Nanobody design against a Lactobacillaceae LysR family transcriptional regulator

Target, the LysR family regulator (possibly a single domain of it): MNLDQLKVFLTVSELGSFQKAAQANYVSQRAISQQMKRLEDELGVKLFIRGKNRVQLTSAGIFLKSAAKLF

Starting nanobody, numbered sequentially along the chain: QVQLQESGGGLVQAGGSLRLSCAASGNIDSDYAVGWYRQAPGKEREFVAGIVRRLIEYADSVKGRFTISRDNAKNTVYLQMNSLKPEDTAVYYCAALDLRSLRAYWGQGTQVTVSS

This is the structural model for those sequences.
Amino acid sequence: MNLDQLKVFLTVSELGSFQKAAQANYVSQRAISQQMKRLEDELGVKLFIRGKNRVQLTSAGIFLKSAAKLF
Amino acid sequence: QVQLQESGGGLVQAGGSLRLSCAASGNIDSDYAVGWYRQAPGKEREFVAGIVRRLIEYADSVKGRFTISRDNAKNTVYLQMNSLKPEDTAVYYCAALDLRSLRAYWGQGTQVTVSS
């Protein structure tokens, strides 16, 4: 995991929307979704609940968000 | 480099208790997020509990039954597991994430088996 991945994760989580995070980062929603899937694969756990349009975090996602905000 | 060693797994009857320990052999400070994860046969690894500084988070399936704690003097994180159910049967892994370097370290796992 790198700092850019973590920053994008926080942006998605705080804005509550993949679309808004994509707009904020000047990329497509597909690019944000793929970047988050790669982060989940690197960590070996799911961070987002699949099949939803709005952002919903797993317990692991909530933990990562809370831990990252300490910085 | 951090090395993690889990202990305290075993066989227990439903309703029983176990305490897992995660001992770190390297330097762990308050900027490490430490978590417990578990994997049952045929399932994906799932988050159980995590601790960083004073922040604690649990998976919904274990809230009220499991307690995570940290002993900084012993460089050890604990998972107290009460009211165990057969569904808690899994290999339990400790993981530490260094929030400054973003490096993650994993233990080898300890088997927990809950019989009905």

All structures here are predictions, and every statement about binding is computed from them rather than measured.

1. The first mutant carries A33Y in the binder's CDR1 and R53M in CDR2, and computed binding goes down. One swap adds an aromatic ring and the other removes a positive charge. Neither this mutant nor the starting design docks reliably, so contacts cannot explain the drop. The starting design remains the template, the best design so far, on which each mutant is built.

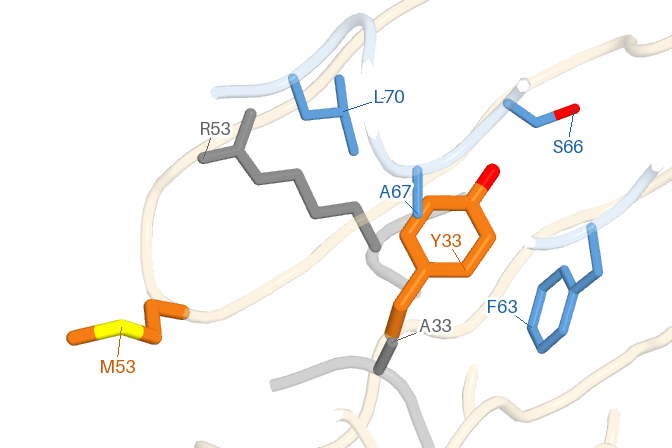
Binder swaps A33Y and R53M with target F63, S66, A67 and L70, showing old side chains in gray, new ones in orange and target residues in blue. Here and below, any dashes link polar atoms that lie close in one sampled model; the discussion ignores those that don't recur across predictions.

2. With D31E in CDR1 and L55V in CDR2, predicted affinity is about the same. Both swaps are conservative, lengthening an acid and shortening a hydrophobic side chain. The binder's placement is still uncertain, and neither is kept.

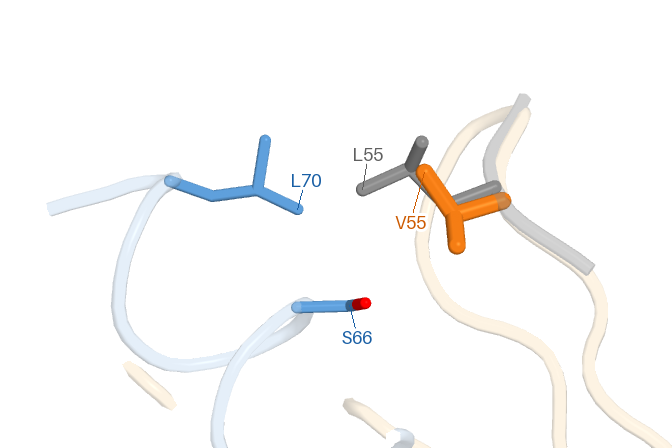
Binder swap L55V with target S66 and L70.

3. I51H and Y58N, both in CDR2, leave computed binding essentially unchanged. More polar side chains replace an aliphatic and an aromatic one, but there is still no dependable pose in which to judge them. The template stays as it is.

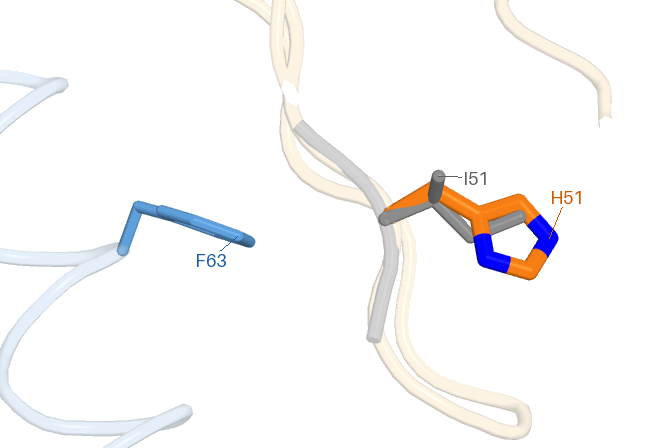
Binder swap I51H with target F63.

4. Combining G50Y in CDR2 with L99F in CDR3 makes predicted binding weaker. Each swap introduces a ring, in one case where glycine had no side chain at all. Without a settled pose, the loss cannot be traced to either, and both are dropped.

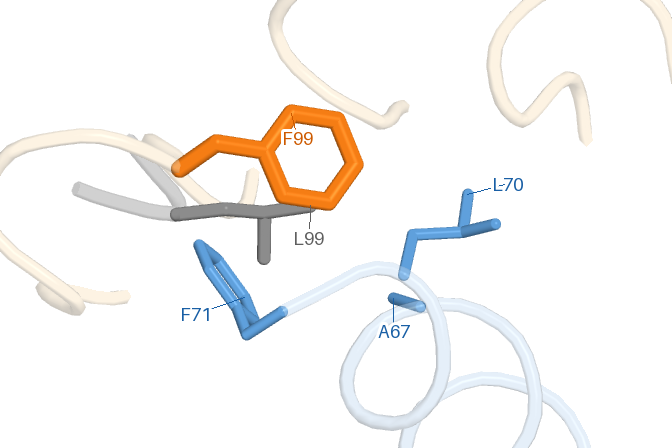
Binder swap L99F with target A67, L70 and F71.

5. The next mutant pairs D31S in CDR1 with A104L in CDR3, and predicted affinity rises sharply. The binder now takes up a defined position, with S31 against the target's F71 and L104 against its L43. Leucine probably reaches a hydrophobic contact that alanine is too short to make, while serine removes a charge beside an aromatic ring. Their separate shares are unknown. This mutant becomes the template.

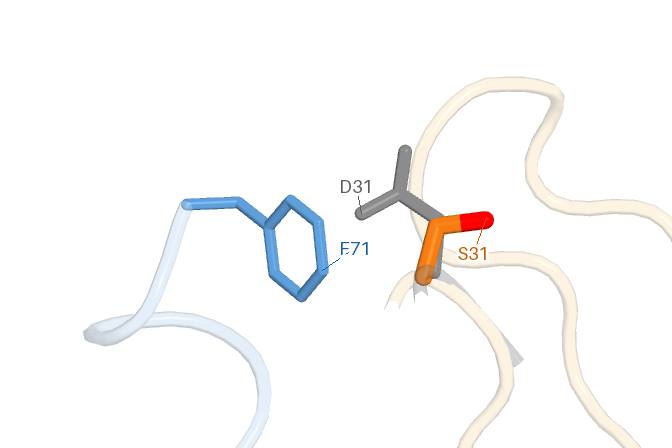
Binder swap D31S with target F71.

6. With L55E in CDR2 and L99F in CDR3, the modelled interface improves. The binder's L99 touched target A67 and F71; F99 keeps those and extends to L6, L64 and A68, as though the larger ring fills a hydrophobic hollow. Binder position 55 moves from target F63 and S66 to L70. The binder's V52 also gains target F71, and its R53 forms a hydrogen bond to the target's L70 backbone. Both swaps enter the template. L99F was also in mutant 4, so its partner swap or the surrounding sequence evidently matters.

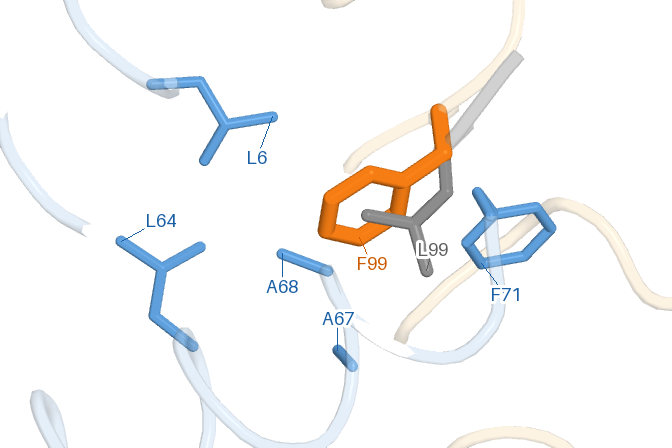
Binder swap L99F with target L6, L64, A67, A68 and F71.

7. V52S and R53L alter neighbors in CDR2, and computed binding goes down steeply. The binder's V52 lay against target F63, A67, L70 and F71, whereas the small, polar serine holds only F63 and A67. Leucine at 53 cannot make arginine's side-chain hydrogen bond; it loses F71 and only grazes L70. Together the swaps seem to loosen the grip on the target's C-terminal end. Neither is retained.

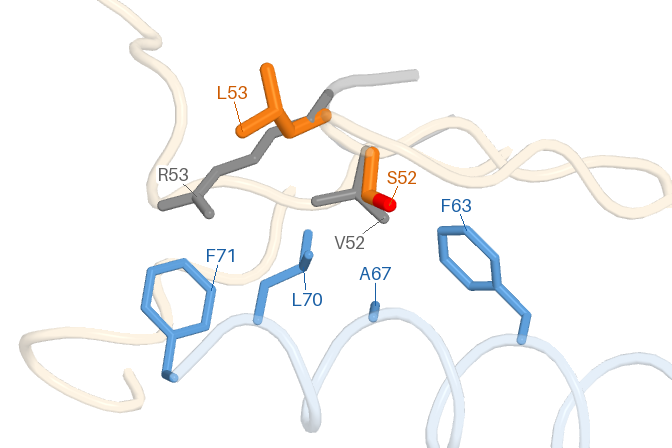
Binder swaps V52S and R53L with target F63, A67, L70 and F71.

8. S31D and F99L restore two starting residues, and predicted affinity is much lower. No reliable pose remains. In the template, S31 only brushes target F71, while F99 is nestled among target L6, L64, A67, A68 and F71. Losing the ring is a plausible cause, but mutant 5 docked with leucine there, so the returning acid may matter too. The template keeps S31 and F99.

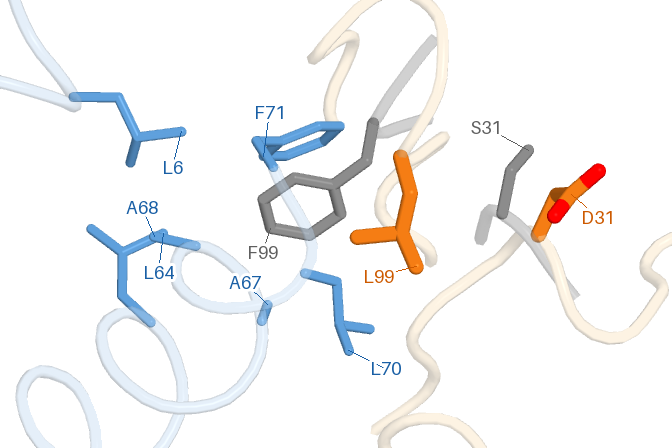
Binder swaps F99L and S31D with target L6, L64, A67, A68, L70 and F71.

9. When S31T in CDR1 accompanies L102E in CDR3, predicted binding is far weaker and the docking becomes uncertain. The template's L102 rests on target M1, N2 and L3, a largely nonpolar spot where a carboxylate would probably be costly to bury. Threonine is a milder change at a marginal contact, though it is not tested alone. Both swaps are discarded.

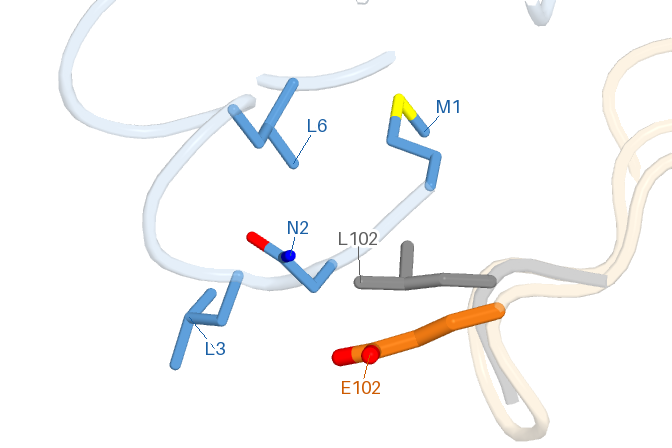
Binder swap L102E with target M1, N2, L3 and L6, the mutant being laid onto the template's pose.

10. S31W in CDR1 and V52I in CDR2 leave predicted affinity roughly level. Tryptophan makes fuller contact with target F71 than serine did, and isoleucine covers the same target residues as valine: F63, A67, L70 and F71. The binder's R53 loses its hydrogen bond to the target's L70 backbone, which may offset the added packing. Both positions appear to have room for more bulk, but the template is unchanged.

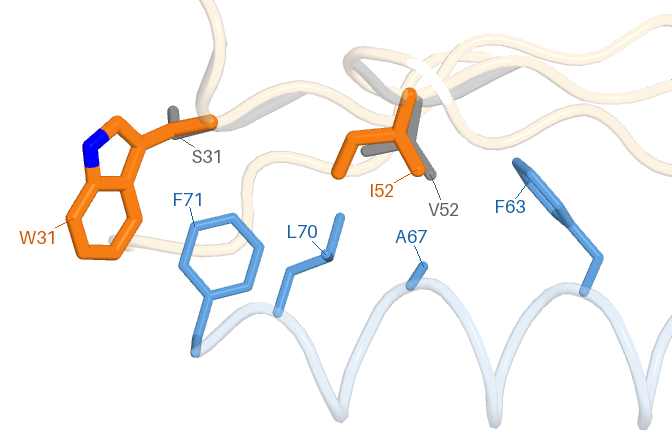
Binder swaps V52I and S31W with target F63, A67, L70 and F71.

11. With F99R and L102T in CDR3, the modelled interface deteriorates badly. Arginine keeps target A67 and F71 and adds L70, but gives up L6, L64 and A68. Threonine leaves target M1 and N2, touching L3, L6 and F71. The binder's V52 slips from target L70 and F71 toward S66, and R53 loses its hydrogen bond. New hydrogen bonds form, from binder R45 to the target's L43 backbone and from binder E55 to target S66, but they apparently cannot replace the hydrophobic packing. The mutant is set aside.

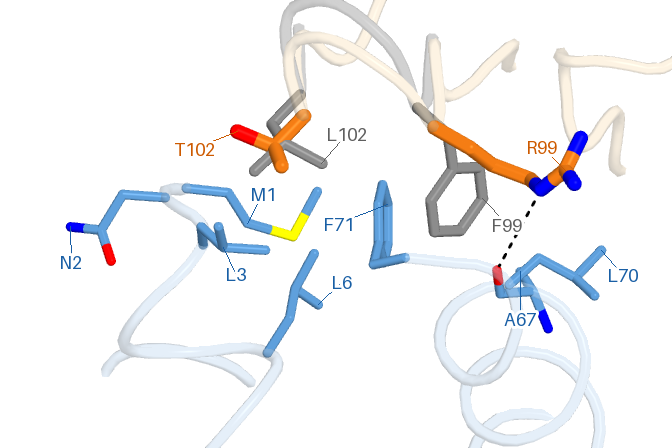
Binder swaps F99R and L102T with target M1, N2, L3, L6, A67, L70 and F71.

12. R54D and E57F both lie in CDR2, and predicted affinity is higher. Binder position 54 has no persistent target contact before or after. At 57, glutamate lay against target I62 and F63, while phenylalanine meets F63 and S66; a ring plausibly suits the aromatic F63 better than an acid does. Elsewhere, binder E44 gains target K46, L102 gains L6, and W106 hydrogen-bonds to the L43 backbone. Binder V52 loses target F63, and R53 stops packing against L70 but keeps its hydrogen bond. The contacts point to F57, although an indirect effect of D54 is possible. Both join the template.

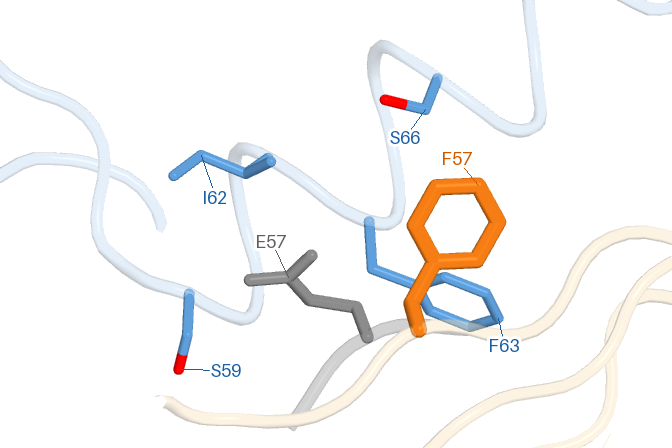
Binder swap E57F with target S59, I62, F63 and S66.

13. On introducing R53S in CDR2 and L102F in CDR3, predicted affinity falls a long way and the pose becomes unreliable. Serine is probably too short to reach target L70 and F71 as arginine did. Phenylalanine is hydrophobic, but its rigid ring may not fit where leucine sat against target M1, N2, L3 and L6. Either swap could be responsible, and neither is carried forward.

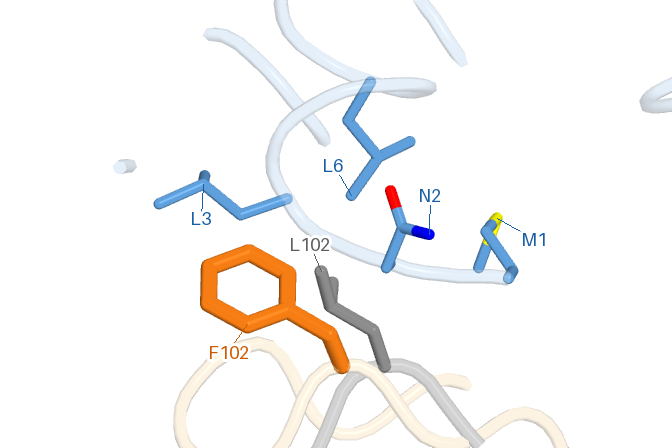
Binder swap L102F with target M1, N2, L3 and L6.

14. G50K in CDR2 and L104P in CDR3 send computed binding down sharply, leaving no dependable pose. The template's G50 just skims target F63, so a long, charged lysine may crowd that surface. Proline removes the leucine that contacted target L43 and could also distort CDR3. The template stands.

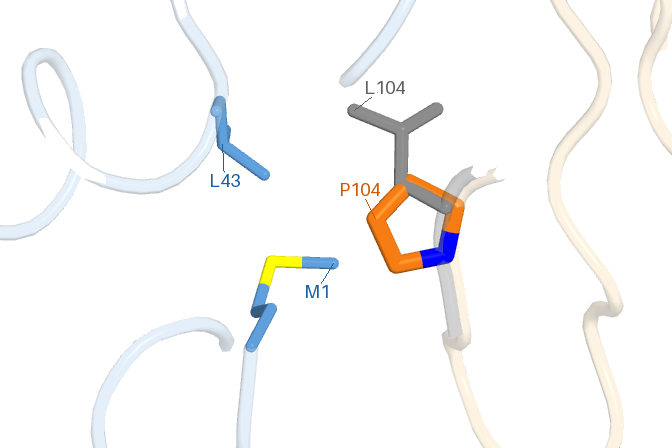
Binder swap L104P with target M1 and L43, the mutant being superimposed on the template's pose.

15. With F57L in CDR2 and L104G in CDR3, predicted binding is weaker. Leucine at 57 touches target I62 and F63, where the ring touched F63 and S66, and glycine at 104 loses target L43. Binder V52 regains target F63 and R53 packs against L70 again, apparently without making up the difference. The pose survives, so L104 looks helpful rather than indispensable. Neither swap is adopted.

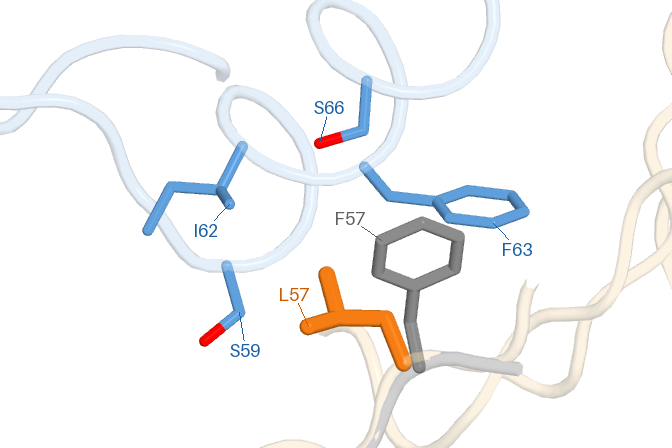
Binder swap F57L with target S59, I62, F63 and S66.

16. I51M and R53K, both in CDR2, leave the modelled interface about as good as before. Methionine, like isoleucine, has only glancing contact with target F63. Lysine lacks arginine's hydrogen bond but lies against target L70 and F71, while binder F99 loses target L64. As in mutant 10, that bond appears dispensable; a long, basic side chain may be what counts. The template is retained.

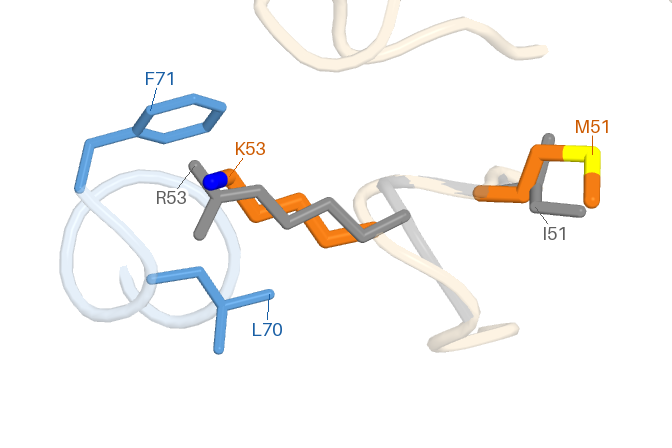
Binder swaps R53K and I51M with target L70 and F71.

The best design overall is mutant 12, which carries D31S, R54D, L55E, E57F, L99F and A104L. Its interface is confidently modelled, and its predicted binding is far stronger than the starting design's.

Final sequence: QVQLQESGGGLVQAGGSLRLSCAASGNIDSSYAVGWYRQAPGKEREFVAGIVRDEIFYADSVKGRFTISRDNAKNTVYLQMNSLKPEDTAVYYCAALDFRSLRLYWGQGTQVTVSS

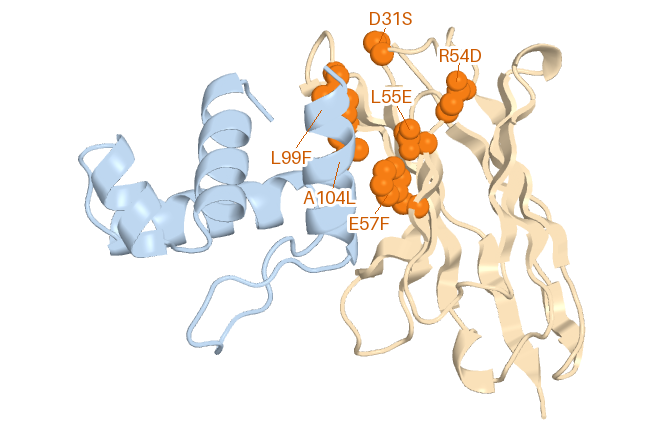
The whole final complex, with the target in pale blue, the binder in pale orange and side chains that differ from the start as orange spheres.

For this target, the predictions favor hydrophobic coverage of the C-terminal helix and the nearby N-terminus. In the binder's CDR3, that means phenylalanine at 99 against target L64, A67, A68 and F71, leucine at 102 against M1, N2, L3 and L6, and leucine at 104 against L43. In CDR2 they favor valine or isoleucine at 52 for target A67, L70 and F71, arginine or lysine at 53 beside L70 and F71, and an aromatic ring at 57 against F63 and S66.

Unchanged binder residues complete the modelled interface: A33 meets target F63, F47 meets S59, A60 and F63, Y37 meets V45, E44 meets K46, L97 meets M1, and W106 hydrogen-bonds to the L43 backbone.

The predictions disfavor replacing the binder's G50 with a bulky residue, putting polar side chains at 52, 99 or 102, enlarging 102 to a ring, removing the basic residue at 53, and placing glycine or proline at 104. Position 31 accepts serine or tryptophan, while no design with an acid there docks reliably. Every swap was made as one of a pair, so these preferences are inferences about individual positions.